Scientist: The target is a response regulator, with this sequence: MTRVMIVDDSEESRLLLKDFLLAHNHDVVGEASDGIEAIEKYYSIKPELIFLDLVMPNLDGLSVLKKIRSQDHSSKIIVITGNDDQNIFNECTKLGVLAFLIKPFNLNDVLDIIYFSNEITLMK

The starting binder is this nanobody: QLQLVESGGGLVQAGGSMRLSCAASRNINFYLVGWHRQAPGKQRELVAKIYVELTAYADSVKGRFTISRDNTKNTVYLQMNSLKVEDTAVYYCAAVRFSTGEEYWGQGTQVTVSS

How does it sit on the target?

Colleague: Every structure and outcome here is a computational prediction, with no experimental measurement behind it. Numbering runs sequentially along each chain rather than by an antibody scheme.

CDR2 lies against target L98, A99 and F100, hydrogen-bonding to the backbone there, and reaches target F116 on a helix. CDR1 hydrogen-bonds to target Q86 and sets its F30 against target D84, F89, F100 and I102. CDR3 meets target D84 and D109. Each trial mutates the parent, meaning the best design so far.

Scientist: Binder N29, in CDR1, hydrogen-bonds to target Q86 and rests against F89. Where does N29->M fall: stronger binder, weaker binder, or no change?

Colleague: A far weaker binder, by prediction, so the parent stays. No reliable pose emerges. Methionine lacks asparagine's amide, so losing the bond to Q86 is a plausible cause.

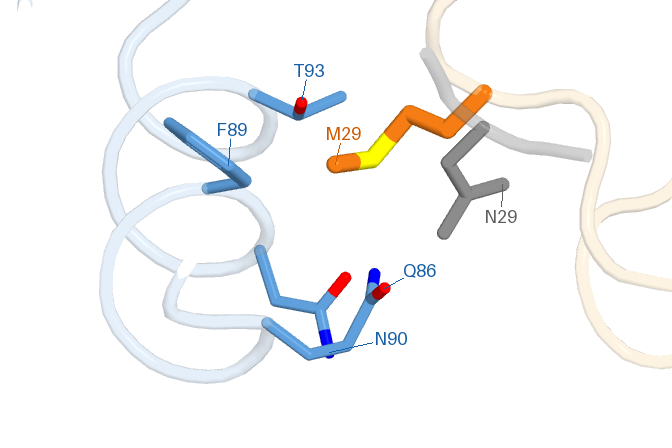
N29->M is shown with the old side chain in gray, the new one in orange, and target Q86, F89, N90 and T93 in blue. Here and below, any dashes link polar atoms that lie close in one sampled model; the description keeps to bonds found in a majority of the models.

Scientist: Binder T55, in CDR2, only grazes target F116, E119 and I120. Does T55->I make a weaker binder?

Colleague: It is predicted to be stronger, in fact, and becomes the parent. Isoleucine settles against target M123. Trading a hydroxyl for more hydrocarbon probably suits that nonpolar side chain.

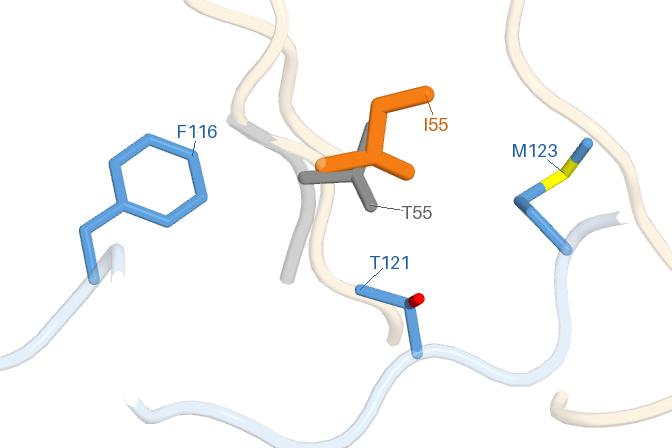
T55->I is shown with target F116, T121 and M123.

Scientist: Binder K49, in CDR2, lies against target F116. Should K49->L count as a gain of binding?

Colleague: No, it loses predicted binding, and lysine stays. The variant has no dependable pose, so its contacts cannot tell us why, but a hydrophobic side chain beside F116 is apparently not enough.

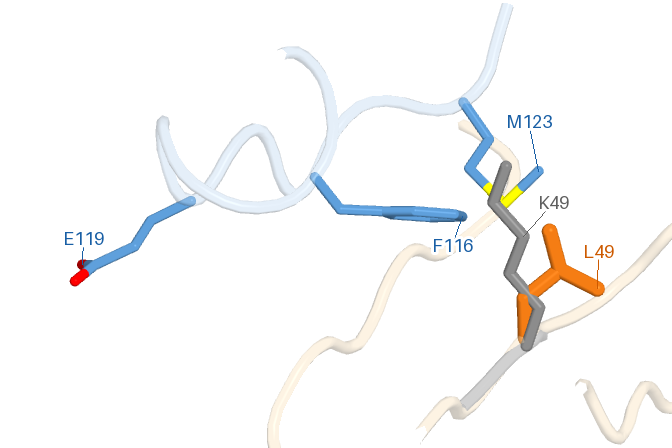
K49->L is shown with target F116, E119 and M123.

Scientist: Binder L54, in CDR2, nestles among target L98, A99, F116 and S117. Give me a call on L54->K: keep, cut, or indifferent?

Colleague: Cut; computed binding worsens greatly. The binder cannot be placed with confidence. Lysine would bring a charge into a mostly nonpolar patch, probably giving up water with no acidic partner to compensate.

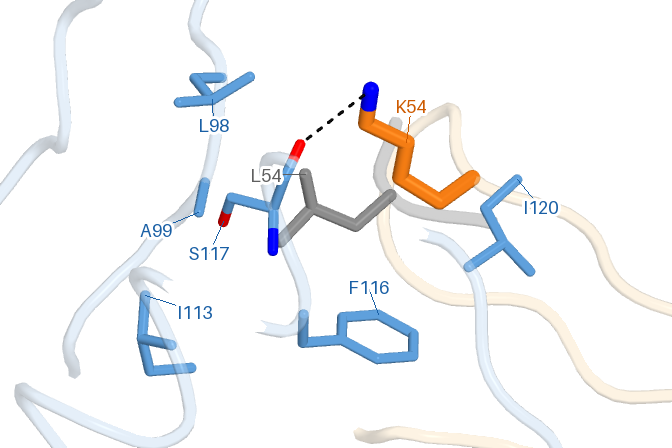
L54->K is shown with target L98, A99, I113, F116, S117 and I120.

Scientist: Take that same leucine, between target L98 and F116. Is L54->M stronger, weaker, or unchanged?

Colleague: Stronger in the prediction, so it joins I55 in the parent. Methionine keeps leucine's contacts and also reaches target I120. Its longer, flexible chain seems to fill the patch better while remaining uncharged.

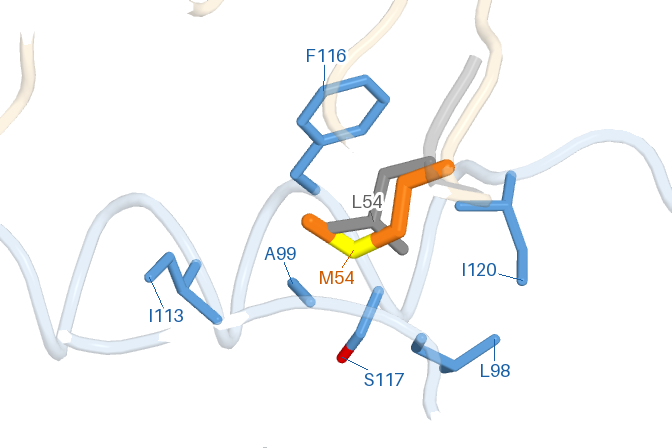
L54->M is shown with target L98, A99, I113, F116, S117 and I120.

Scientist: Binder R97, in CDR3, forms a salt bridge with target D84. I wonder whether R97->I weakens binding.

Colleague: Yes, predicted binding is much weaker, and arginine stays. Isoleucine finds no lasting contact with the target. Short and neutral, it cannot pair with the aspartate, which suggests the salt bridge contributes substantially.

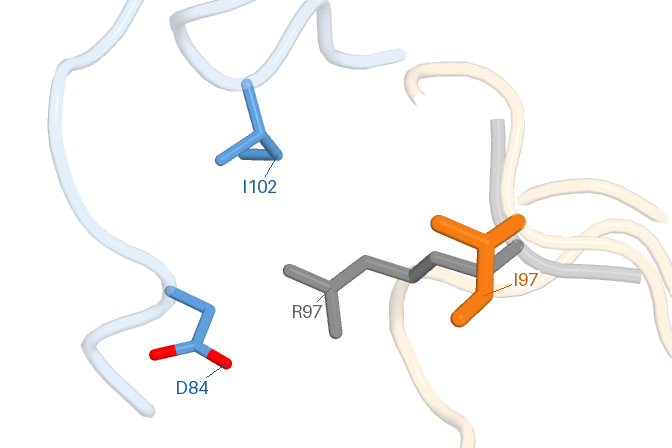
R97->I is shown with target D84 and I102.

Scientist: In the present parent, binder K49 touches target F116 and also forms a salt bridge with E119. Does K49->M gain binding?

Colleague: No, it is expected to lose a great deal, so the parent is unchanged. There is no trustworthy pose. Methionine resembles lysine's long stalk but lacks its charged tip, as does leucine, so that tip probably matters.

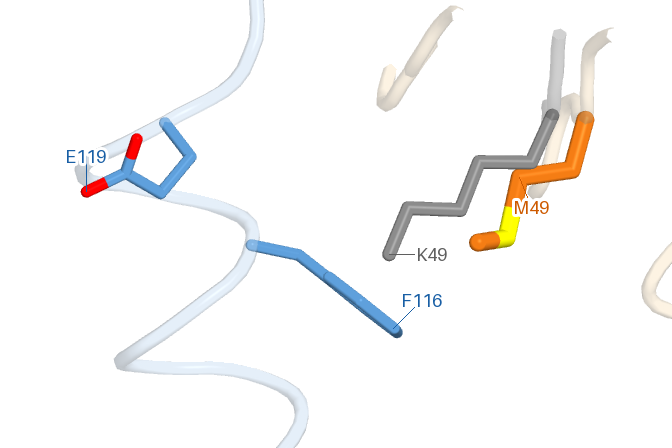
K49->M is shown with target F116 and E119.

Scientist: Binder F98, in CDR3, leans on target D109 and I113 along a helix. Keep, cut, or indifferent on F98->Y?

Colleague: Keep; modelled binding improves, and the parent now carries I55, M54 and Y98. Tyrosine preserves both contacts, adds packing against target D112 and hydrogen-bonds to it. The likely benefit is a new polar bond with the aromatic ring still in place.

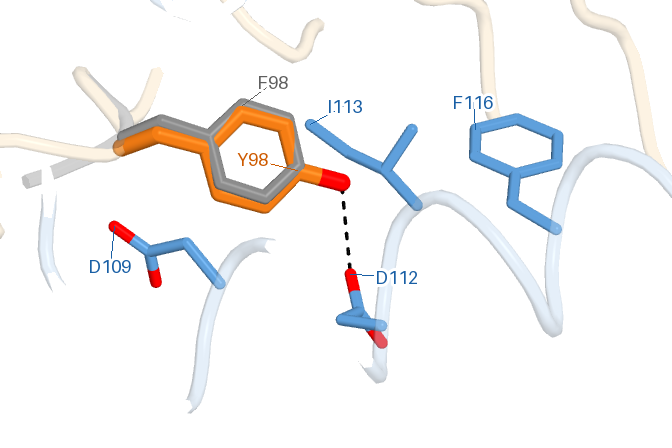
F98->Y is shown with target D109, D112, I113 and F116.

Scientist: Binder V52, in CDR2, tucks against target F89, L98, A99 and F100. Which bin takes V52->S: stronger, weaker, or no change?

Colleague: Weaker, by a wide predicted margin, so valine stays. Serine retains only A99, and the binder shifts. Binder N27, N29 and F30 lose their contacts with target Q86, F89 and D84, respectively. New ones, including binder L32 on target I120, do not compensate. A small polar side chain probably leaves this hydrophobic spot poorly filled.

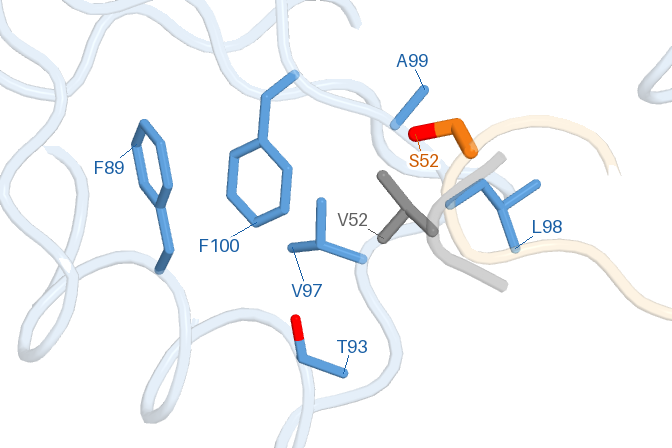
V52->S is shown with target F89, L98, A99 and F100.

Scientist: Binder Y98 lies on target D109, D112 and I113, with its hydrogen bond to D112. Would Y98->R be a weaker binder?

Colleague: Yes, far weaker as computed, and tyrosine stays. Arginine only brushes those residues. Although its charge complements the aspartates, this site seems to need the packing that an aromatic ring supplies.

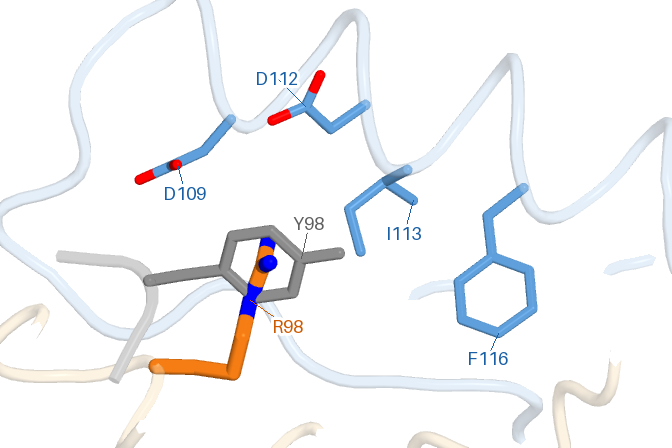
Y98->R is shown with target D109, D112, I113 and F116.

Scientist: Binder A56, in CDR2, touches target F116 and E119. Is A56->F a gain-of-binding variant?

Colleague: No, it loses binding in the prediction and is dropped. Phenylalanine touches the same residues, but the salt bridge from binder K49 to target E119 disappears. The bulky ring may crowd out its neighbor's interaction.

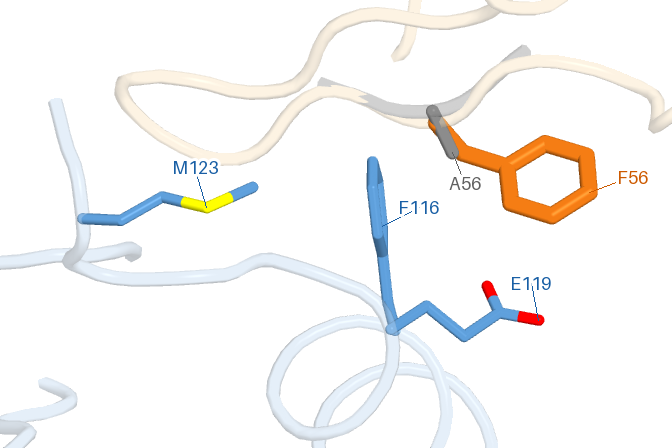
A56->F is shown with target F116, E119 and M123.

Scientist: Binder Y51, in CDR2, contacts target A99, I113 and F116 and hydrogen-bonds to the backbone of F100. What is the call on Y51->F?

Colleague: Cut; predicted binding worsens. The backbone bond is gone, and the ring now sits on target D112, I113 and F116 in a shifted pose. CDR1 loses contacts with target Q86, F89 and D84, while binder F30 picks up target L101, D109 and I113. The hydroxyl probably holds the binder in register with the target's strand.

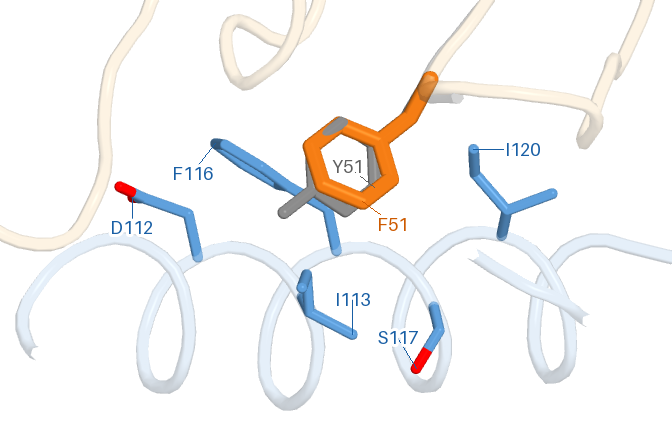
Y51->F is shown with target D112, I113, F116, S117 and I120, with the old binder laid onto the new pose.

Scientist: Binder I55 now makes only light contact with target F116, I120 and M123. Is I55->L stronger, weaker, or no change?

Colleague: Essentially no predicted change, so the parent keeps isoleucine. Leucine skims the same residues plus target T121. This peripheral position seems to favor hydrocarbon without demanding a particular branching.

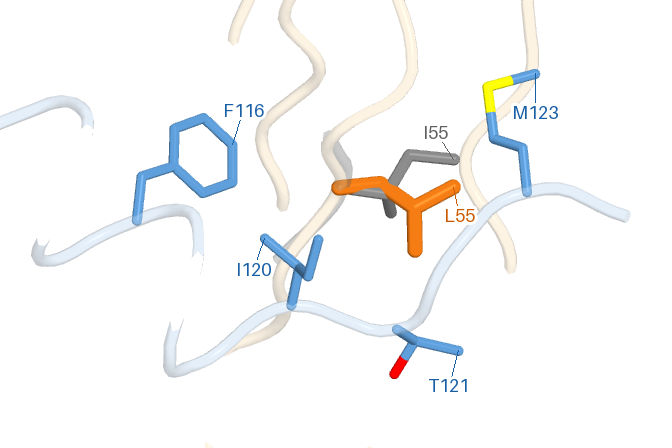
I55->L is shown with target F116, I120, T121 and M123.

Scientist: Back at binder K49, which rests on target F116 and pairs with E119, does K49->P weaken binding?

Colleague: Yes, it is modelled as weaker, and lysine stays. Proline touches target M123 instead, the binder moves, and CDR1 gives up contacts with target Q86, F89 and D84. Like leucine and methionine, proline cannot supply the charge, and its rigid ring may also disturb the backbone. The contacts do not explain why methionine fares worst.

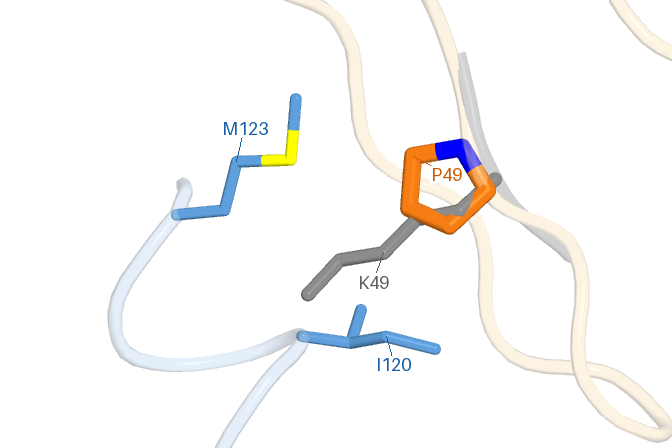
K49->P is shown with target I120 and M123, with the old binder laid onto the new pose.

Scientist: Binder S99, in CDR3, sits just within reach of target I102, P104, F105, N106 and D109. Should S99->M be considered a gain?

Colleague: No, predicted binding falls sharply, so serine stays. Methionine does press against I102 and P104, so the contacts leave the loss unexplained. There may be too little room for a long side chain to fit without strain.

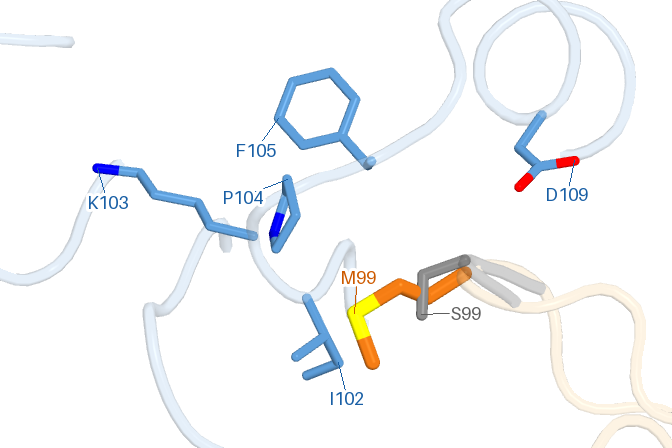
S99->M is shown with target I102, K103, P104, F105 and D109.

Scientist: Binder V52 still sits among target F89, L98, A99 and F100. Keep, cut, or indifferent on V52->L?

Colleague: Cut; expected binding is far worse. Leucine ends up on target I113 as the binder shifts, and CDR1 again loses contacts with target Q86, F89 and D84. Taken with serine, this suggests the spot needs valine's compact shape as well as its nonpolar character.

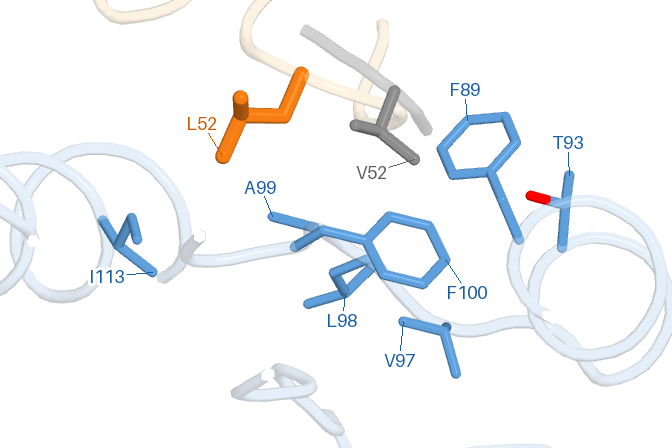
V52->L is shown with target F89, L98, A99, F100 and I113.

Scientist: Which design comes out best overall?

Colleague: The one carrying T55->I, L54->M and F98->Y. It is predicted to bind far better than the start, with a confidently modelled interface. Its sequence is: QLQLVESGGGLVQAGGSMRLSCAASRNINFYLVGWHRQAPGKQRELVAKIYVEMIAYADSVKGRFTISRDNTKNTVYLQMNSLKVEDTAVYYCAAVRYSTGEEYWGQGTQVTVSS

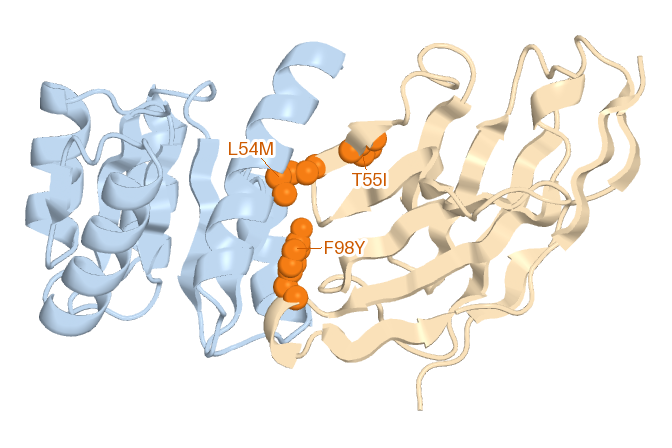
The whole final complex shows the target in pale blue, the binder in pale orange, and the side chains changed by T55->I, L54->M and F98->Y as orange spheres.

Scientist: What does this target want from a binder?

Colleague: The predictions favor a closely fitted CDR2 across target L98, A99, F100 and the F116 helix. That means compact valine at binder position 52, a flexible nonpolar chain such as methionine at 54, and tyrosine at 51 to bond with the target backbone, alongside the backbone bond from binder E53. Isoleucine or leucine serves at 55.

Around that center, they favor matched polar partners: binder N27 and N29 with target Q86, binder K49 with target E119, binder R97 with target D84, and binder Y98 with target D112. The rings of binder F30 and Y98 add packing.

They disfavor trading the polar groups at binder positions 29, 49, 51 and 97 for nonpolar ones, putting a positive charge at 54 or 98, making 52 polar or larger, and adding bulk at 56 or 99.